# Reshaping a nanobody interface on ribosomal protein uS9

A helix-borne phenylalanine, flanked by loops rich in glycine and threonine, marks this site on small ribosomal subunit protein uS9.

Target sequence: MAQVQYAGTGRRKNSVARVRLVPGTGKITMNGKDVRDYLPYENLITDLSQPFGITETTGSYDVLVNVNGGGFSGQAGATRHGIARALLTVDPDFRGPLKKAGMLTRDPRMKERKKYGLKKARKASQFSKR

Starting nanobody (VHH): EVQLVESGGGVVQPGGSLRLSCAASGSTISGYVMAWYRQAPGKQRELVALINIGGGRYSADSVKGRFTISRVNAKDTVYLQMNSLRPEDTALYYCYMGLPYSRPGREYWGQGTLVTVSS

Structure prediction before any mutation:
């Protein structure tokens, strides 16, 4: 009767998300509510589910989240991070794709891609010298 | 209107086999998660098997090795091959079709087909 569950804890800003994945069809529950009843913006839901697309597991797991701290944006980010870490317990081979996409990083400093208008500046901050 | 119609249920002796079919109308099944659930008397509906949009499959531990889900997108049909049936597999079996992690209202259920395994 016990279901296999894959667990991961995610963090973003002041938010901590305890995530459990169970085999399922893509239902997401946050703090006991359907995710669309908990998060006010659809883009946050899209963002937090990205790890499933990266690992080609969209629609294989239901997600149960207990999250606290921070605002909705931080909680969604913490959840995304927790999902990515839980997926590593599903299959360690997911690490490469998830890392390449920045889903596992504790510091998302990859590419400070500026708006196109600033890209040519290269900013190198060459101004400083010394 | 999207409808799912299951068929193939019936009465079978322990150790027997059945193949359930679920035909979709009003939509293609391409791009959807397809699954089979079952509900035995007095129990909660439970996931039996699923096939995700990338073709990955899952079967519950209670049926692993005995039940196999498959899909034929060109026929908009999903199948559940059930082998080595046991009395505890007796249940109403439901077909499910849904879009995961997306906007609400994108899931559909069939009316169910009854499978009875008894000696």

Both the structures and the shifts in binding came from computation, and no experiment checked them. Numbering runs sequentially along each chain rather than following an antibody scheme.

At the start, the nanobody's CDR3 placed Tyr101 against the target's Phe52, while CDR1 and CDR2 met the target loops around Thr25 and Gly59. Each variant was built on the baseline, meaning the best design up to that point.

## L50Y/I53S/P100Q/Y101A

In CDR2, Leu50 touched the target's Gly24 and Ser60, and Ile53 its Thr58. In CDR3, Pro100 lay on target Thr58 and Gly59, while Tyr101 contacted Gly26, Ile28, Ser49, Phe52 and Thr58. The variant came out behind in the prediction, with no reliable pose, and was dropped. Losing the well-connected ring is a plausible cause, but the four changes cannot be separated.

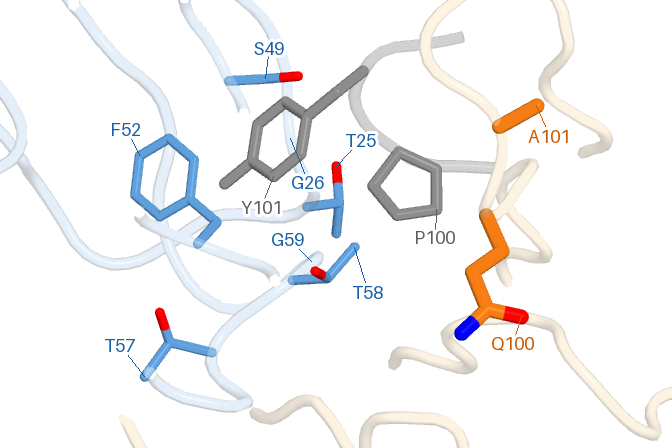
Y101A and P100Q overlaid on the earlier pose near target Phe52 and Thr58, with old side chains gray, new ones orange and target residues blue. Dashes in these pictures mark polar contacts in a single prediction; the description keeps to bonds found in a majority of the models.

## G56R

Gly56 in CDR2 had no lasting contact with the target. Arginine here was expected to enhance affinity, and it entered the baseline. It packed on target Thr57, and the nanobody's Asn52 gained a hydrogen bond to the target's Thr58 backbone. With no salt bridge appearing, reach probably mattered more than charge.

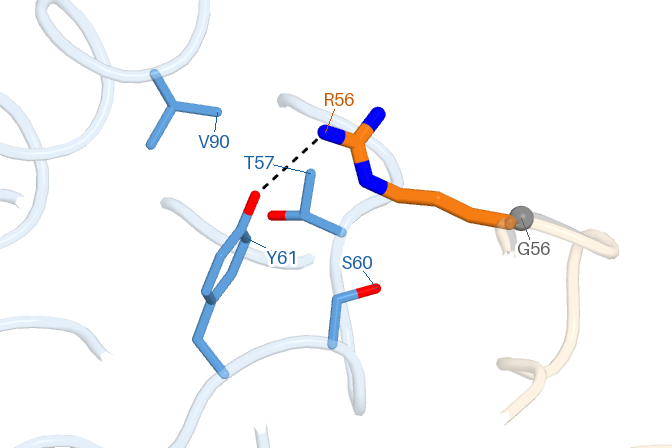
G56R with target Thr57, Ser60 and Tyr61.

## Y58W

CDR2's Tyr58 rested on the target's Pro23. Tryptophan came out ahead in the prediction and was kept. The partner was still Pro23, and since prolines stack well on aromatic faces, the broader ring likely covered it better.

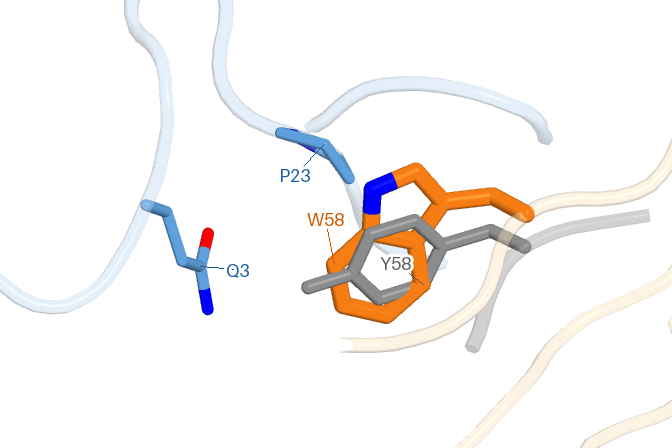
Y58W beside target Pro23 and Gln3.

## I53M/P100Q/P104H

The nanobody's Ile53 grazed target Thr58, Pro100 sat on Thr58 and Gly59, and Pro104 leaned on Arg36. Predicted affinity fell sharply, so the baseline stood. No dependable pose emerged. Removing two prolines may have loosened CDR3, though no single change can be blamed.

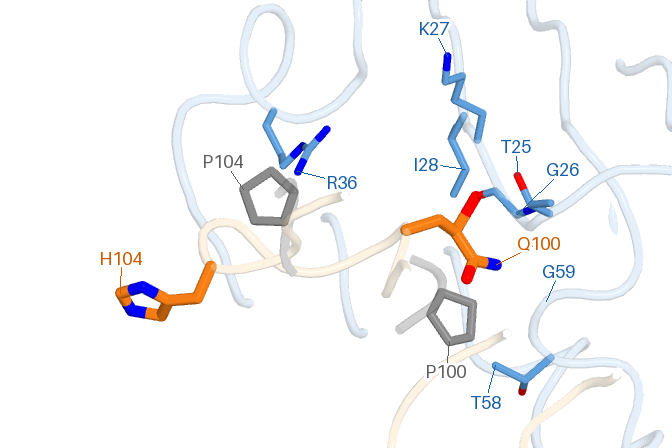
P100Q and P104H near target Arg36, Thr58 and Gly59.

## V33L

Val33 in CDR1 fitted against the target's Thr25 and Gly59. Leucine was expected to reduce affinity greatly and was discarded. The complex could not be modelled with confidence, which suggests too little room between the two target loops for a longer side chain.

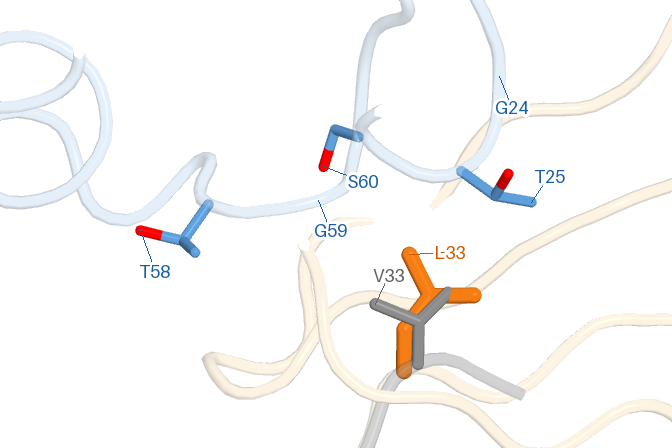
V33L near target Thr25 and Gly59.

## P100V

This time the nanobody's Pro100, lying on target Thr58 and Gly59, was changed alone. Valine finished far behind in the prediction and was not kept. Its pose was uncertain. Valine is similar in size but does not lock the backbone, so proline's role may be to position the neighboring ring.

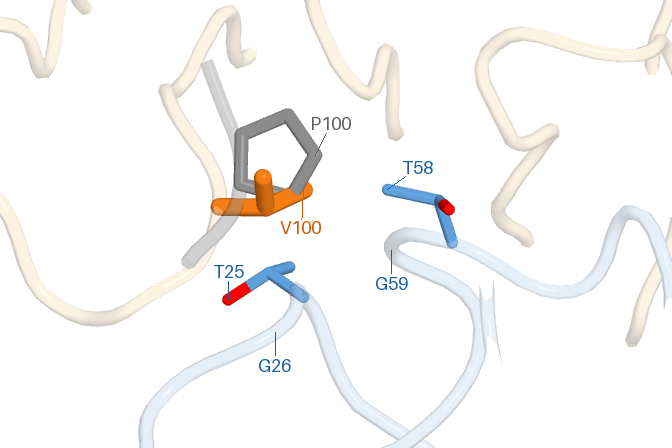
P100V near target Thr58 and Gly59.

## Y101D

The nanobody's Tyr101 packed on target Gly26, Ile28, Ser49, Phe52, Thr58 and Gly59, and hydrogen-bonded with Gly26, Arg36 and Tyr61. Aspartate brought a large predicted loss of affinity, leaving the baseline as it was. No convincing pose remained, presumably because a short, charged side chain is costly to bury and cannot fill a largely nonpolar pocket.

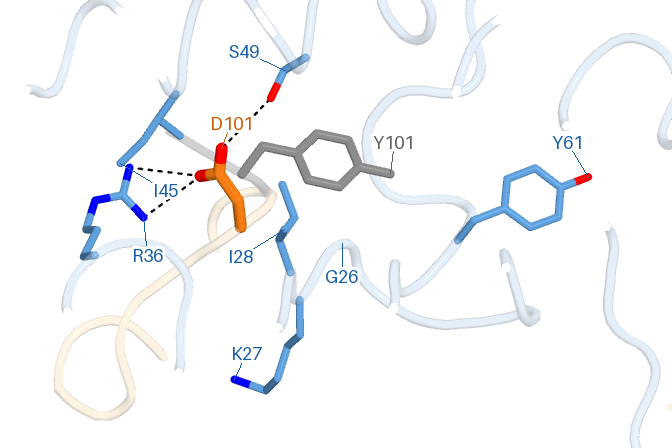
Y101D among target Gly26, Ile28, Arg36 and Ser49.

## W58I

The nanobody's Trp58 covered target Pro23. In the prediction isoleucine trailed badly, and tryptophan stayed. The variant had no trustworthy binding mode. Hydrophobicity alone apparently could not replace the flat face that tyrosine and tryptophan both offered.

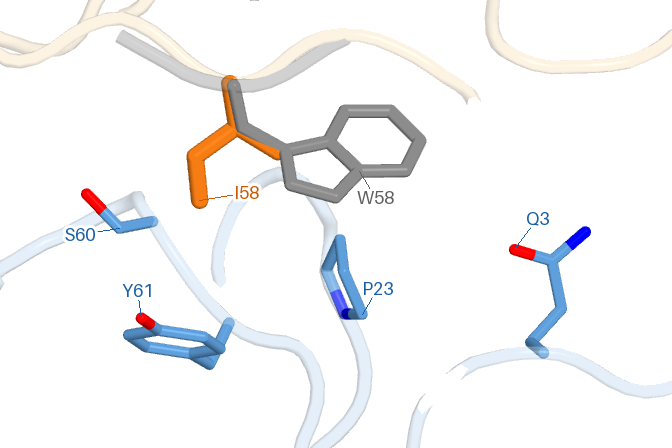
W58I near target Pro23 and Ser60.

## Y96L/S102F/P104I

In CDR3, Tyr96 touched target Thr25, Ser102 hydrogen-bonded through backbone to Arg36, and Pro104 packed on that arginine. The trio was expected to reduce affinity severely and was set aside. Without a credible pose, it is unclear whether the lost ring, the added bulk or the missing proline was responsible.

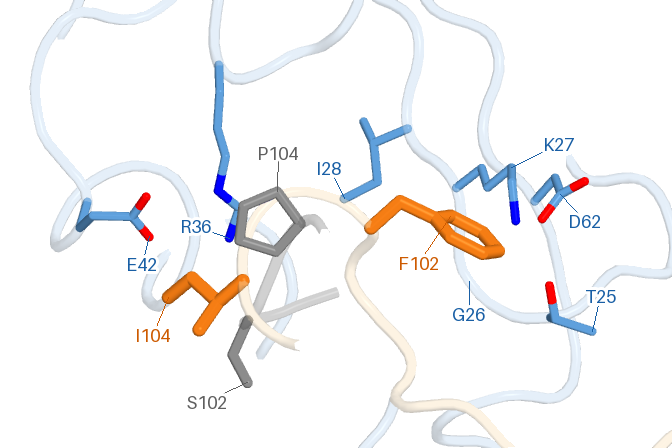
S102F and P104I laid onto the earlier pose near target Lys27 and Arg36.

## G54Y

Gly54 in CDR2 made no consistent target contact. Tyrosine came out far ahead in the prediction and joined the baseline. Its ring lay on target Glu56 and Thr58, probably covering surface that glycine had left bare. CDR3 contacts shifted too: Arg103 gained a salt bridge with target Asp37 and Pro104 met Asp34, while Ser102 lost its bond to Arg36.

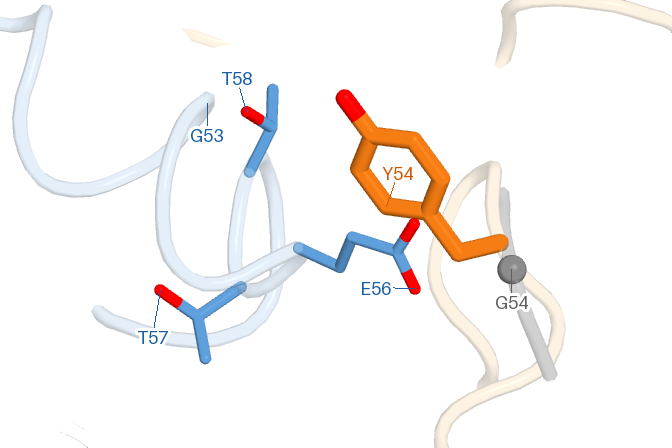
G54Y with target Glu56 and Thr58.

## Y54R

The nanobody's new Tyr54 was packed on target Glu56 and Thr58. Arginine was expected to reduce affinity, so tyrosine remained. Arg54 touched only Glu56 and formed no salt bridge with it, although the nanobody's Tyr101 gained a hydrogen bond to the target's Gly59 backbone. This spot seems to value a ring above an opposite charge.

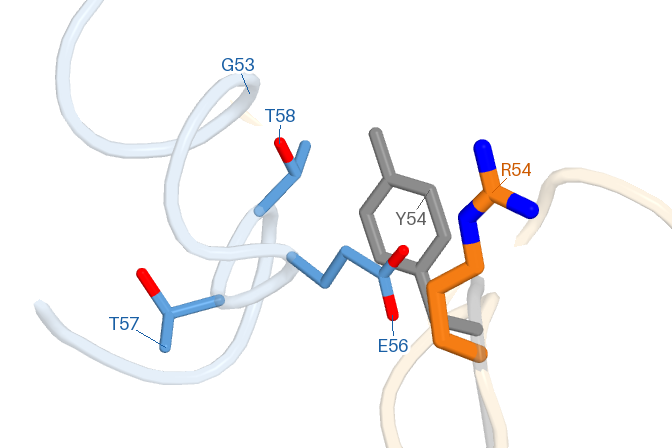
Y54R with target Glu56 and Thr58.

## V33T/R106D/E107D

The nanobody's Val33 touched target Thr25 and Gly59, whereas Arg106 and, by this stage, Glu107 had no stable partner. The prediction put this variant ahead, and all three changes carried forward.

Thr33, about valine's size, stayed on target Thr25 and hydrogen-bonded to the Gly59 backbone. Asp107 formed a salt bridge with target Lys27, Ser102 hydrogen-bonded to the same lysine, and Asp106 stayed free. In CDR2, Leu50 gained packing on target Ser60, while Asn52 lost it on Gly59, and Ile53 and Tyr54 on Thr58. The added polar contacts may explain the gain, but no change was isolated.

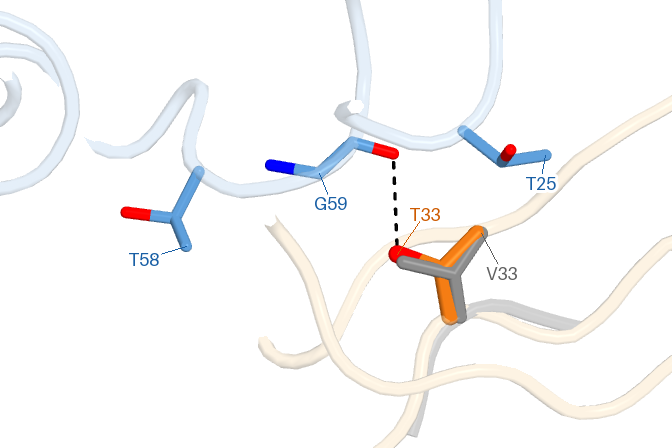
V33T with target Thr25, Thr58 and Gly59.

## S102Y

The nanobody's Ser102 now made both backbone and side-chain hydrogen bonds with target Lys27. Tyrosine fell behind in the prediction and was left out. It packed on target Arg36, and the neighboring Tyr101 picked up packing on Gly26, but both bonds to Lys27 vanished. A small polar residue appears to fit better here.

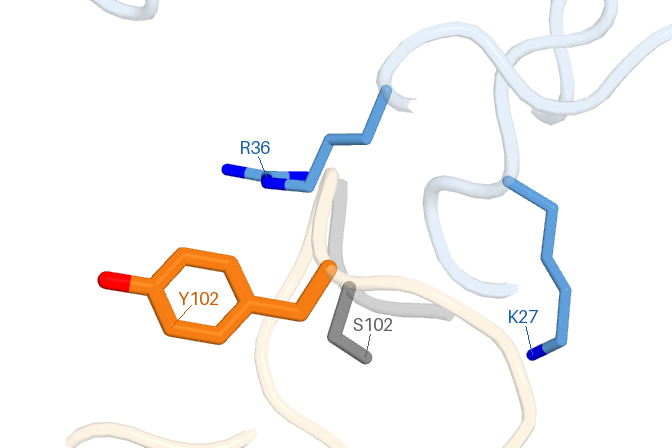
S102Y with target Lys27 and Arg36.

## L50T/R57T/Y101F/G105E

The nanobody's Leu50 touched target Gly24 and Ser60, and Tyr101 occupied the Phe52 pocket. Arg57 and Gly105 had no regular contacts. Together the changes were expected to enhance affinity, and they formed the new baseline. Phe101 kept all of tyrosine's contacts, Thr50 only brushed target Gly24 and Thr25, and Thr57 and Glu105 found no partner. The contacts do not explain the improvement.

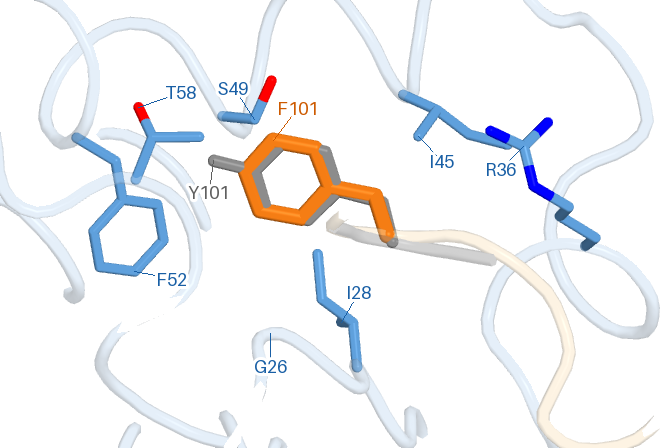
Y101F among target Ile28, Ser49, Phe52 and Thr58.

## F101Y

The nanobody's Phe101 packed on target Ile28, Ser49, Phe52 and Thr58, with backbone hydrogen bonds to Gly26 and Arg36. Restoring tyrosine left predicted affinity essentially level, so phenylalanine stayed. The ring's contacts were identical, though the nanobody's Thr33 lost its packing on target Gly59. The hydroxyl seems dispensable, and the preceding gain probably arose among the other three changes.

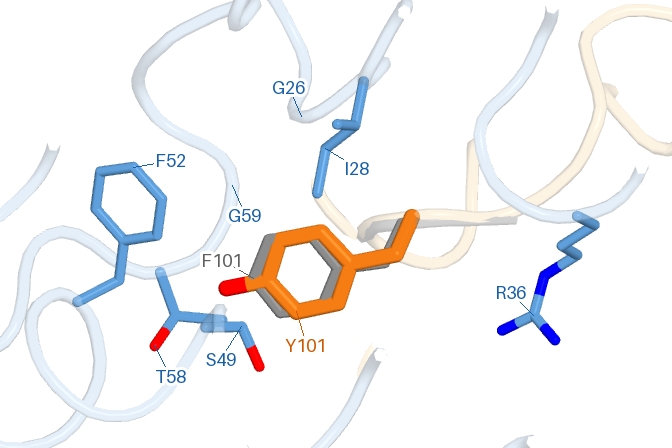
F101Y among target Ile28, Ser49, Phe52 and Thr58.

## Y54A/R56Q/F101W

The nanobody's Tyr54 lay on target Glu56, Arg56 on Thr57, and Phe101 in the Phe52 pocket. This combination came out behind in the prediction and was not adopted.

Trp101 kept the pocket contacts and added packing on target Gly26, but Ala54 scarcely reached Glu56, and Gln56 only skimmed Glu56 and Ser60. The nanobody's Asn52 lost its bond to the target's Thr58 backbone, and Thr33 its packing on Gly59. A weaker CDR2 grip is a reasonable reading, though tryptophan was never tested alone.

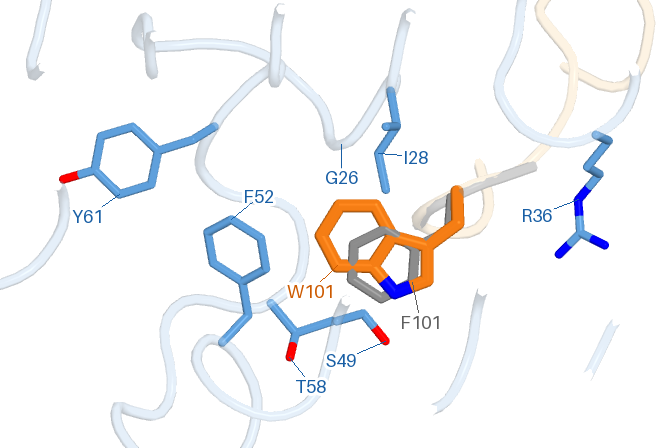
F101W among target Gly26, Ile28, Phe52 and Thr58.

## Y54F

The nanobody's Tyr54 still rested on target Glu56. With phenylalanine, affinity was expected to stay about the same, and the baseline held. Phe54 packed on the same glutamate, suggesting that the ring mattered more than its hydroxyl.

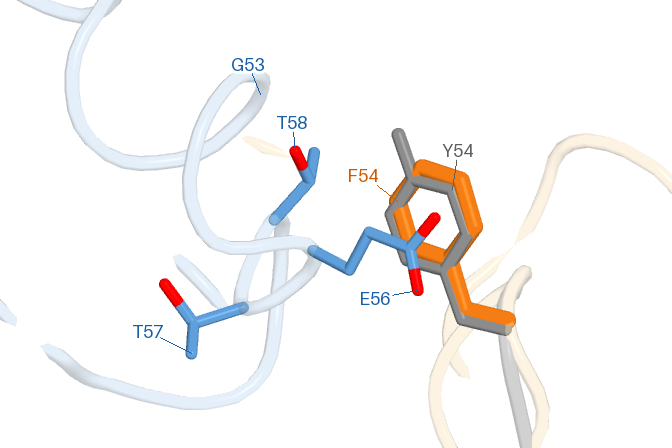
Y54F with target Glu56 and Thr58.

## The resulting design

The best design overall came from the L50T/R57T/Y101F/G105E variant. It had a confidently modelled interface and finished far ahead of the start in the prediction, carrying V33T/L50T/G54Y/G56R/R57T/Y58W/Y101F/G105E/R106D/E107D.

Final sequence: EVQLVESGGGVVQPGGSLRLSCAASGSTISGYTMAWYRQAPGKQRELVATINIYGRTWSADSVKGRFTISRVNAKDTVYLQMNSLRPEDTALYYCYMGLPFSRPEDDYWGQGTLVTVSS

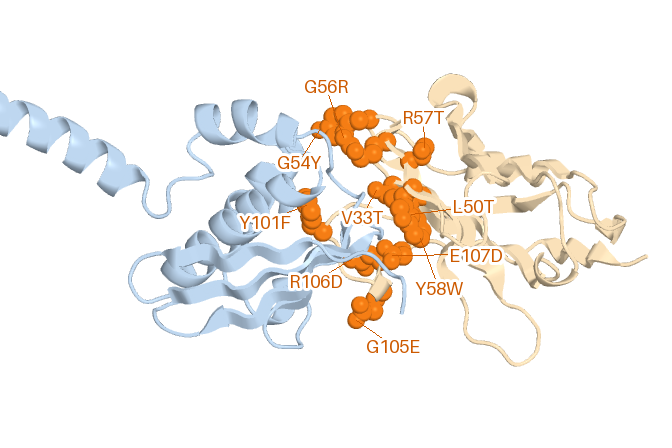
The whole final complex, with the target pale blue, the nanobody pale orange and side chains that differ from the start as orange spheres.

## What this target wants from a binder

The predictions favor phenylalanine or tyrosine at nanobody position 101, set among the target's Ile28, Ser49, Phe52 and Thr58, with Pro100 just before it. In CDR2 they favor an aromatic ring at 54 on target Glu56, arginine at 56 reaching Thr57, and tryptophan at 58 over Pro23. Position 33 suits a compact threonine or valine between target Thr25 and Gly59.

Polar contacts completed the modelled interface. The nanobody's Ser102 and Asp107 held target Lys27, Arg103 paired with Asp37, Tyr96 bonded to Thr25, and Asn52 bonded to Ser60 and the nearby backbone. Of these, only Ser102 was changed on its own.

The predictions argue against aspartate at nanobody position 101, valine at 100, leucine at 33, isoleucine at 58, tyrosine at 102 and arginine at 54, despite the target glutamate beside that last position.